# Binder variants against a rhodanese domain-containing protein

The target is a rhodanese domain-containing protein from Alteromonadaceae.

Target sequence: MLICLLLLPVTAAAHNGFTDIAVNELHQNGFNGLIIDVRSATEYAEGHVPGAINIPFDKLDAHLATLGSISQPMLVYCRSGRRAGIALQSLAQLGYTSLSHLDGDMLQWQASQLPVTSSHE

Starting minibinder sequence: QLSDEEMIKILSDIYYYSDDDKELIEKFMKFFEKNGGVSPEEAIEITKEKFKNMKGWERTAGIFLIEFIEEYIKKINQ

This is the structural model for those sequences.
């Protein structure tokens, strides 16, 4: 069953004009801006990229004041890329100009055995 | 008998939370097998109607779901 591997979910959603940042690049160099985890609060609490704030993708409109100016650099990720793609496209439609995606999202971060923060810290 | 809203929620959750395309395809296949009263083509039309006047993340989510169901149809017909 090799179907759909092309395919849409991660690549198409995450790459509509956004800069990709590799997980090792983020770990080594940091990010000068907001790192936004658009997963559920439960997923975030269980473990997230160090320094990330949680704004679930389906609550993004309610938290726009948290994002600051329209030029605020933002690096957005979710579990596999699909929710991040929705969030990034929605932010682009609102006029945000400095949007990046964490390539491979939390799955790649964990597969690379990079440090994880839990919300109790 | 699923309502349109229930169907869209189930398909959306499969889309949002599946780890890879293999899992995503398998779950869509199981959904349409279990709910044989709704074809993938009908799911597209229902989703289009539900989201055509929505804005923001909801509109984007609807578009992405529709695009995936279209690719799903292409894949299962090969």
């Amino acid at each position: 069953m090799l179907i759909c591997l092309l395919l849409l979910p991660v690549t198409a959603a995450a790459h509509n004009g956004f800069t990709d940042i590799a997980v090792n690049e983020l770990h080594q160099n940091g990010f000068n801006g907001l790192i936004i985890d658009v997963r559920s609060a439960t997923e975030y609490a269980e473990g997230h990229v160090p320094g990330a704030i949680n704004i679930p993708f389906d609550k993004l409109d309610a938290h726009l004041a948290t994002l600051g100016s329209i030029s605020q650099p933002m690096l957005v990720y979710c579990r596999s890329g699909r929710r991040a793609g929705i969030a990034l496209q929605s932010l682009a439609q609102l006029g945000y100009t400095s949007l990046s995606h964490l390539d491979g999202d939390m799955l790649q971060w964990q597969a690379s055995q990079l440090p994880v923060t839990s919300s109790h810290e | 008998q699923l309502s349109d809203e229930e169907m869209i929620k189930i398909l959306s959750d499969i889309y949002y939370y599946s780890d890879d395309d293999k899992e995503l395809i398998e779950k869509f296949m199981k959904f349409f097998e279990k709910n044989g009263g709704v074809s993938p083509e009908e799911a597209i039309e229902i989703t289009k109607e539900k989201f055509k006047n929505m804005k923001g993340w909801e509109r984007t989510a609807g578009i992405f779901l529709i695009e995936f169901i279209e690719e799903y149809i292409k894949k299962i017909n090969q």

Every structure and every change in binding described here is computed, not measured.

## D21E+W57Y

Binder D21 forms a salt bridge with target R82. Binder W57 rests against target F57 and D58, with backbone hydrogen bonds to D58 and S90. How does D21E+W57Y shift binding relative to the parent sequence, meaning the best design so far?

Predicted binding shifts sharply downward, so the start remains the parent sequence. The variant has no reliable pose, and neither replacement can be singled out.

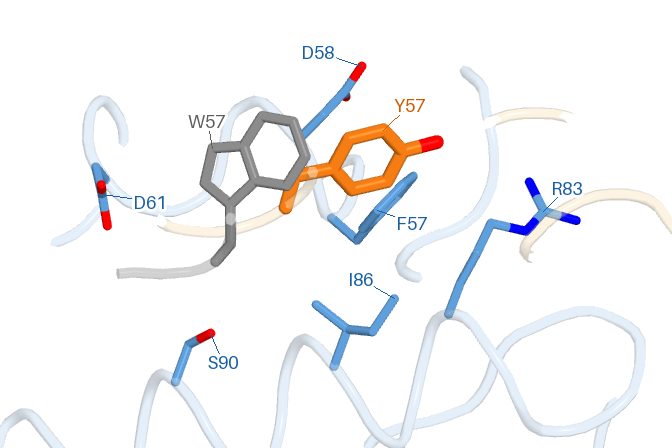
W57Y is overlaid on the parent pose, with the old side chain gray, the new one orange, and target residues including F57, D58 and S90 blue. Each close-up shows one of several predicted models, with close polar atoms joined by dashes; some don't hold up in repeat predictions, and the text doesn't count them.

## F64Y+F68V

In binder helix 4, F64 lies against target G85 and I86, while F68 has no steady contact. Does F64Y+F68V improve binding?

No, it makes predicted binding far worse. The pose is uncertain, but a hydroxyl at position 64 may suit that nonpolar patch poorly.

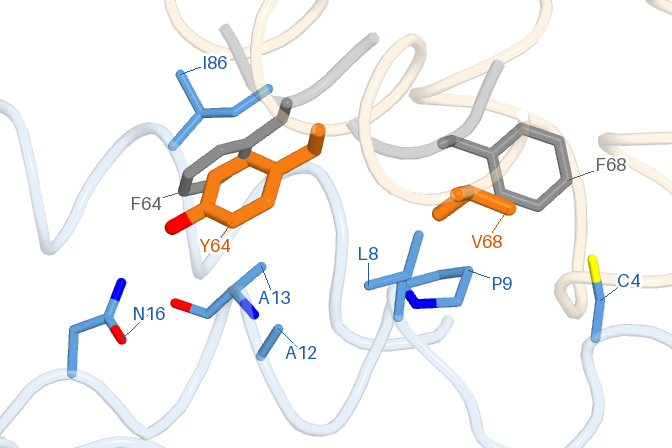
F64Y+F68V is overlaid on the parent pose, with target L8, A13 and I86.

## Y15F+W57R

In binder helix 1, Y15 meets target R82 through packing and a backbone hydrogen bond, while binder W57 covers target F57 and D58. After Y15F+W57R, does the binder bind more or less avidly?

Much less avidly, the prediction suggests. No dependable pose emerges, though losing the broad tryptophan ring is a plausible cause.

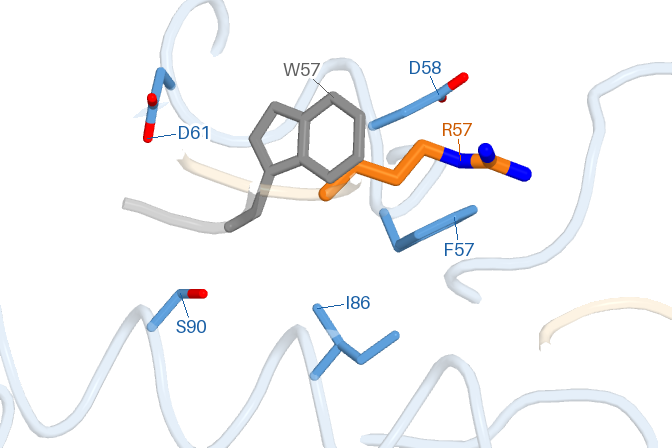
W57R is overlaid on the parent pose near target F57, D58 and I86.

## L2K+W57Y

Binder L2 is a loop residue without a lasting target contact, whereas binder W57 leans on target F57 and D58. Would L2K+W57Y hurt how the binder sticks?

Yes, it is predicted to hurt badly, leaving the binder's placement unclear. Suspicion falls on W57Y, since it alters an established contact.

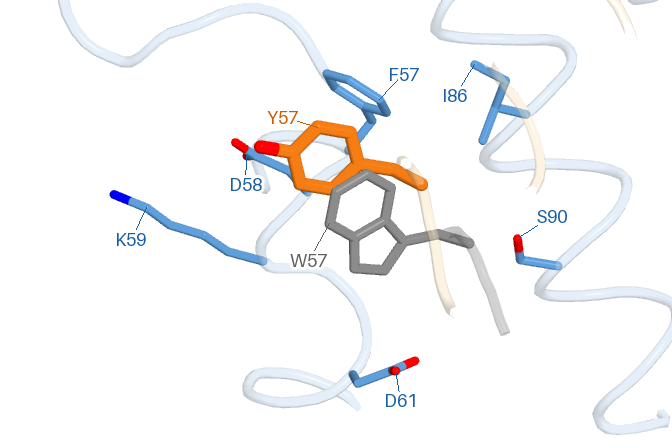
W57Y is overlaid on the parent pose near target F57, D58 and K59.

## G56K+F64L

Binder G56, in a loop, grazes target S90 and Q93, and binder F64 sits on target G85 and I86. Is the binder worse than the parent sequence after G56K+F64L?

Yes, it is expected to bind far worse. The pose is unresolved; the loop may need glycine's flexibility, or leucine may cover the patch less well.

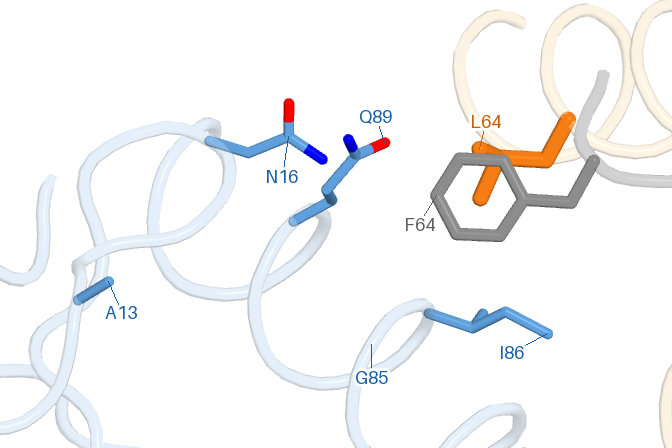
F64L is shown with target G85, I86 and Q89.

## D21F+I25W

In binder helix 2, D21 pairs with target R82, and I25 has no regular target partner. Where does D21F+I25W stand relative to the parent sequence?

Far behind in predicted binding, with no trustworthy pose. Phenylalanine cannot form the salt bridge, and the added bulk may also disturb the helix's packing.

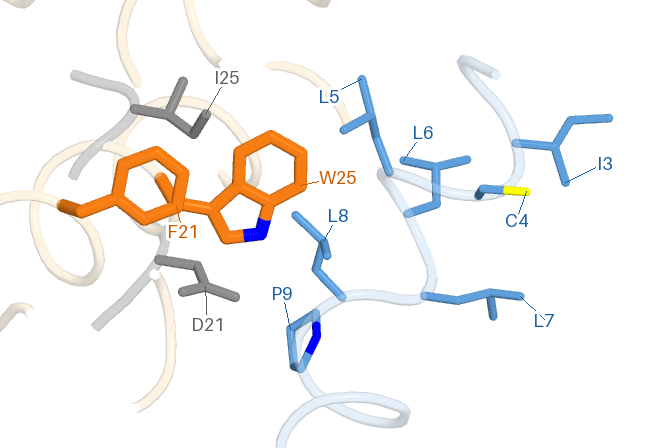
D21F+I25W is shown with target residues I3 through P9.

## D19A+D21G

Binder D19 and D21 form salt bridges with target R79 and R82, respectively. How does binding shift, if at all, with D19A+D21G?

It shifts steeply downward in the prediction. No clear pose remains, but removing the negative charges that face these arginines is a likely cause.

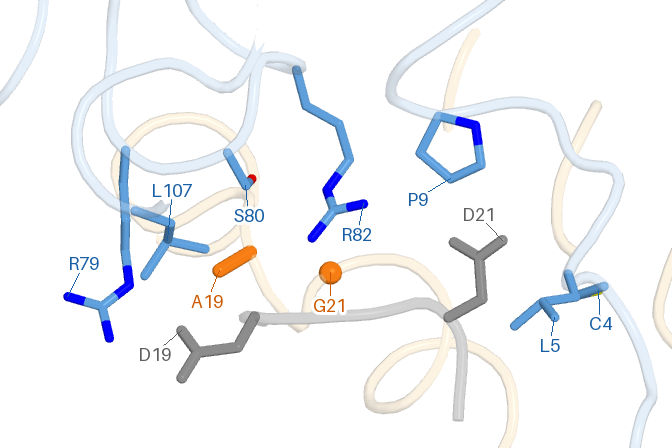
D19A+D21G is overlaid on the parent pose near target R79, S80 and R82.

## Y16H+E67D

Binder Y16, in helix 1, presses against target F57, R83 and I86, while binder E67 only brushes target L8. Does Y16H+E67D improve binding?

No, computed binding is much worse. Without a settled pose, the contacts cannot explain why.

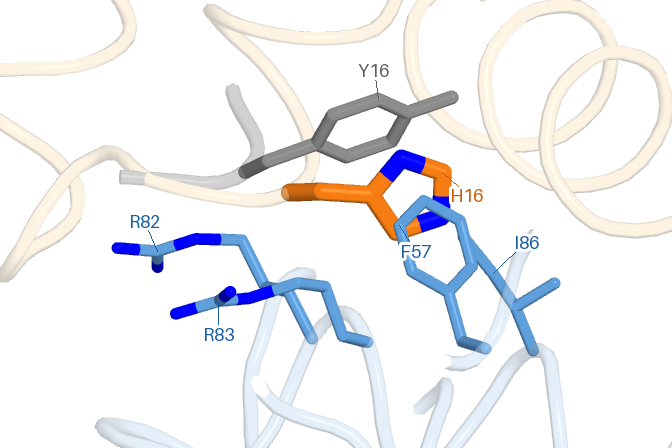
Y16H is overlaid on the parent pose near target F57, R83 and I86.

## A61L+F64M

Binder A61 and F64 both meet target I86 from helix 4, and F64 also reaches target G85. After A61L+F64M, is binding more or less avid?

Less avid, as modelled, though the drop is milder than the earlier ones. The pose is doubtful; leucine may crowd a spot where alanine fits.

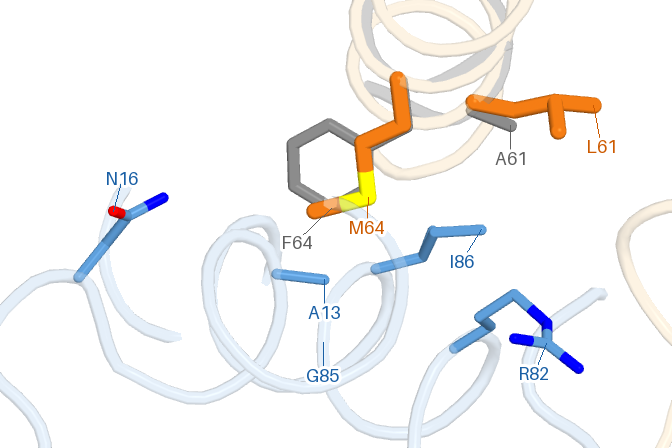
A61L+F64M is overlaid on the parent pose near target G85 and I86.

## D19E+W57Y

Binder D19 pairs with target R79, and binder W57 lies over target F57 and D58. Would D19E+W57Y hurt binding?

Yes, a large loss is predicted, with no convincing pose. Keeping an acid and an aromatic is apparently not enough, perhaps because reach and shape also matter.

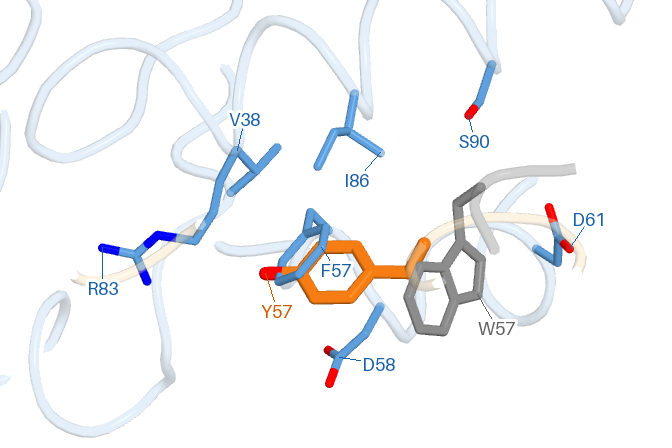
W57Y is overlaid on the parent pose near target F57, D58 and R83.

## W57R

Binder W57 contacts target F57, D58 and S90 from the start of helix 4. Is the binder worse than the parent sequence after W57R alone?

Yes, predicted binding is far worse, and here the effect belongs to one replacement. The pose is unreliable, but a flexible, charged side chain probably cannot reproduce tryptophan's packing, even with acidic target D58 nearby.

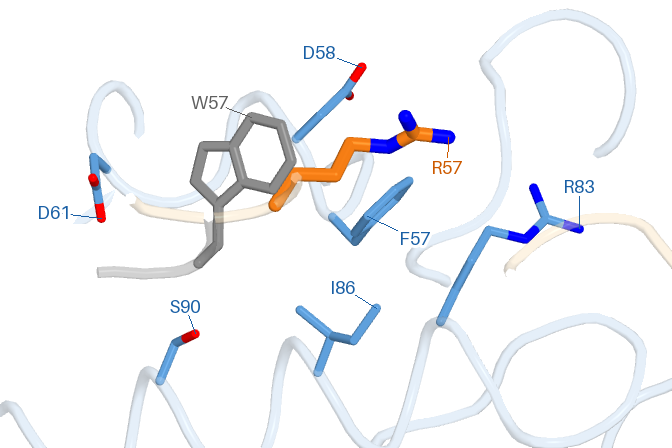
W57R is overlaid on the parent pose near target F57, D58 and D61.

## W57K+K75R

Binder W57 sits against target F57 and D58, while binder K75, far along the same helix, skims target L6 and L7. Where does W57K+K75R stand against the parent sequence?

Far behind, by prediction, and without a definite pose. Lysine likely shares arginine's difficulty in standing in for the ring. The parent sequence is still the starting design.

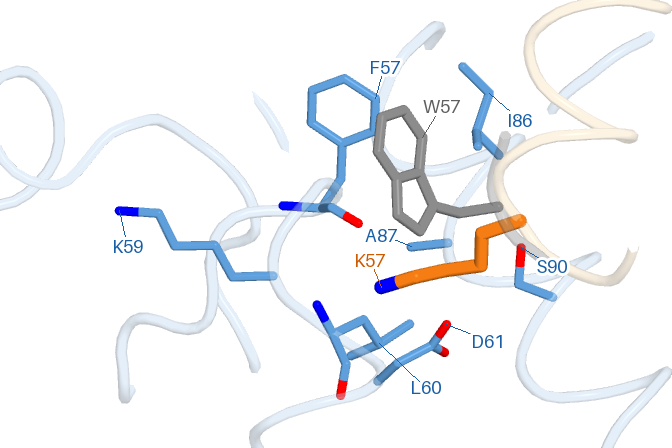
W57K is overlaid on the parent pose near target F57, I86 and S90.

## Y16A+T60V

Binder Y16 rests on target F57, R83 and I86, and binder T60, in helix 4, on target I86 and Q89. How does binding shift with Y16A+T60V?

Predicted binding shifts strongly upward, and both replacements enter the parent sequence. A16 only grazes target F57, R82 and R83, while V60 meets target I86, Q89 and S90. The binder repositions, bringing its F64 against target Q89 and costing its Y15 the backbone hydrogen bond to target R82.

Valine has a methyl where threonine has a hydroxyl, which may suit nonpolar I86, and alanine may relieve crowding. Neither can be credited separately.

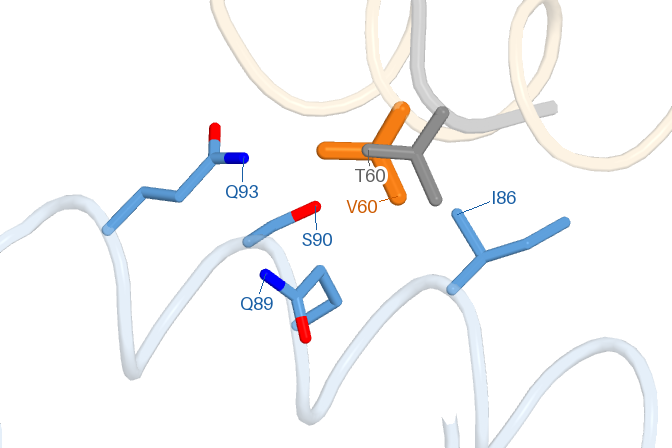
T60V is shown with target I86, Q89, S90 and Q93.

## D19Q

In the new parent sequence, loop residue D19 lies against target R79 and forms a salt bridge with it. Does D19Q improve binding?

No, it makes modelled binding far worse. Q19 still touches R79 and hydrogen-bonds to it, but the salt bridge is gone. This suggests that the negative charge matters and that a neutral polar contact is a poor substitute.

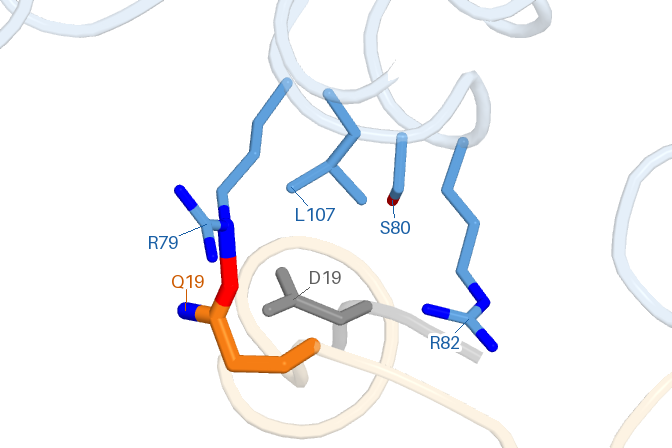
D19Q is shown with target R79, S80, R82 and L107.

## D20S

Binder D20, in the same loop, has only a glancing contact with target R82. After D20S, does the binder bind more or less avidly?

More avidly, the prediction indicates, and S20 is carried forward. It makes a backbone hydrogen bond to R82, and the pose adjusts so that binder Y15 meets target I86 and binder A16 meets target F57. Binder W57 loses its hydrogen bond to target D58, and binder V60 its packing against target S90. A small, neutral residue may let the loop settle more favorably.

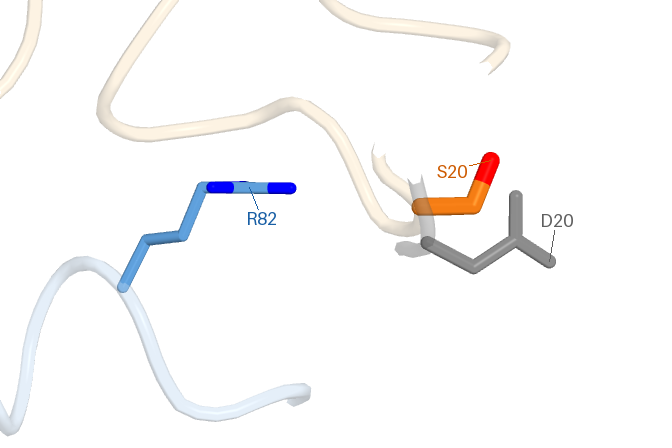
D20S is shown beside target R82, with the old binder overlaid on the new pose.

## A16G+W57Y

Binder A16 and W57 now both touch target F57, and W57 also rests on target D58. Would A16G+W57Y hurt how the binder sticks?

Yes, it is predicted to hurt greatly, so neither replacement is kept. The pose is uncertain; glycine may loosen helix 1, while tyrosine offers less ring surface than tryptophan.

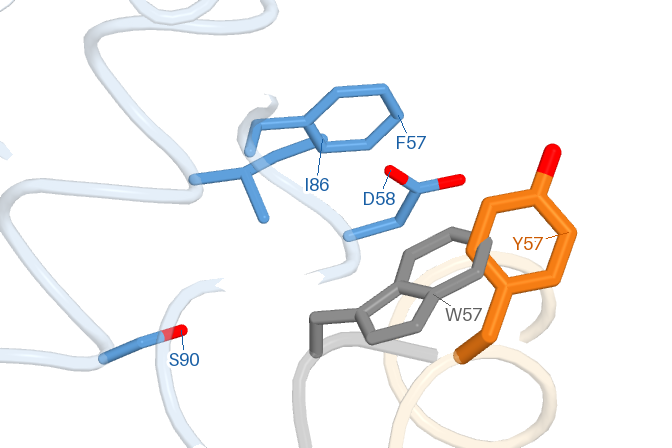
W57Y is overlaid on the parent pose near target F57, D58, I86 and S90.

## F51L+F68A

Binder F51, in helix 3, makes no sustained target contact, and binder F68 just brushes target R82. Is the binder worse than the parent sequence after F51L+F68A?

No, it is predicted to bind better, and both replacements are kept. Neither new residue steadily touches the target. Elsewhere, binder S18 gains a backbone hydrogen bond to target S80, binder D19 reaches target L107, and binder W57 regains its bond to the backbone of target D58. Binder A16 loses its packing with target F57.

The benefit seems indirect, perhaps arising from repacking within the binder.

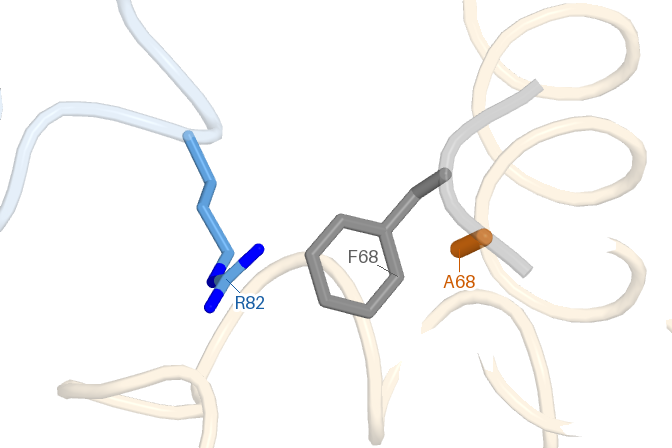
F68A is shown with target R82.

## W57Y+A61I

Binder W57 covers target F57 and D58 and hydrogen-bonds to the D58 backbone, while binder A61 touches target I86. Where does W57Y+A61I stand relative to the parent sequence?

Behind it in predicted binding, so the pair is dropped. Y57 retains only the packing against D58, and I61 still meets I86. Binder D19 gains a hydrogen bond to target S80, while binder A16 loses contact with target R83. Tryptophan's missing interactions probably contribute, although the bulkier I61 may too.

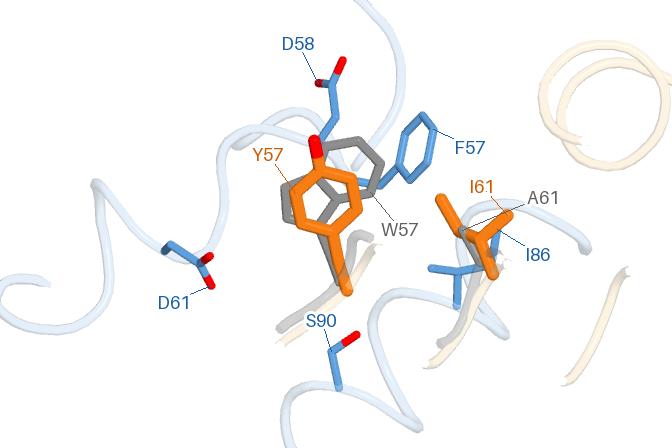
W57Y+A61I is shown with target F57, D58 and I86.

## D21E+F64M

Binder D21 pairs with target R82, and binder F64 spans target G85, I86 and Q89. How does binding shift with D21E+F64M?

Computed binding shifts far downward, and the parent sequence stands. Both new residues keep those contacts, but the pose moves. Binder S18 loses its bond to target S80, and binder D19 its packing against target R79 and L107, while binder A16 and W57 gain contact with target F57 and I86, respectively. The more flexible side chains may hold their partners at the expense of the loop's fit.

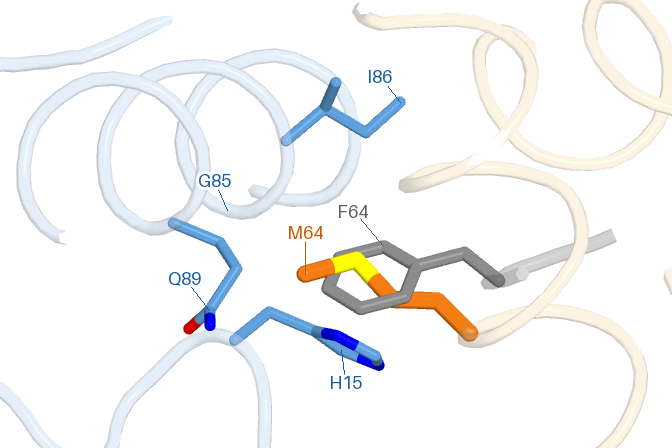
F64M is shown with target G85, I86 and Q89.

## Y16A+D20S+F51L+T60V+F68A

The best design overall carries these replacements and is predicted to bind far better than the start, with a confidently modelled interface.

Final sequence: QLSDEEMIKILSDIYAYSDSDKELIEKFMKFFEKNGGVSPEEAIEITKEKLKNMKGWERVAGIFLIEAIEEYIKKINQ

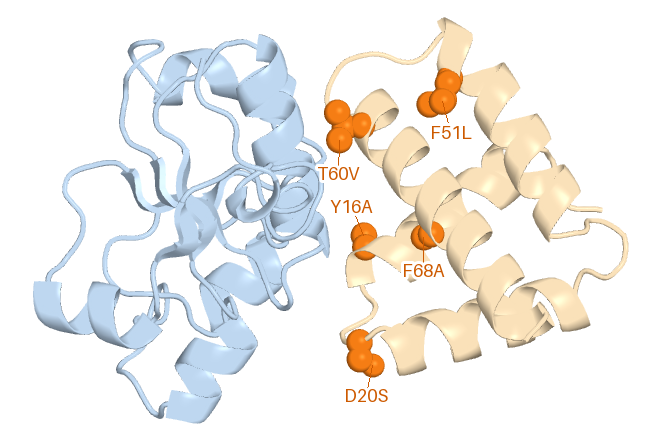
The final complex shows the target in pale blue and the binder in pale orange, with side chains that differ from the start as orange spheres.

What does this target want from a binder?

The predictions favor aspartates at binder positions 19 and 21, facing target R79 and R82. The case for charge is clearest at 19, since 21 changes only alongside other positions. Between them, serine does better than aspartate, joining binder S18 in backbone hydrogen bonding to R82. Binder Y15, a small A16 and Y17 supply packing around target R82, R83 and I86.

On binder helix 4, the predictions favor tryptophan at 57 against target F57 and D58, and a nonpolar face of V60, A61 and F64 around target I86. Smaller residues at binder positions 51 and 68 help as a pair. The changes to avoid, by prediction, are replacing W57 and neutralizing D19 and, on the weaker evidence of paired replacements, lengthening either aspartate, removing the charge at 21, enlarging A61 or exchanging F64.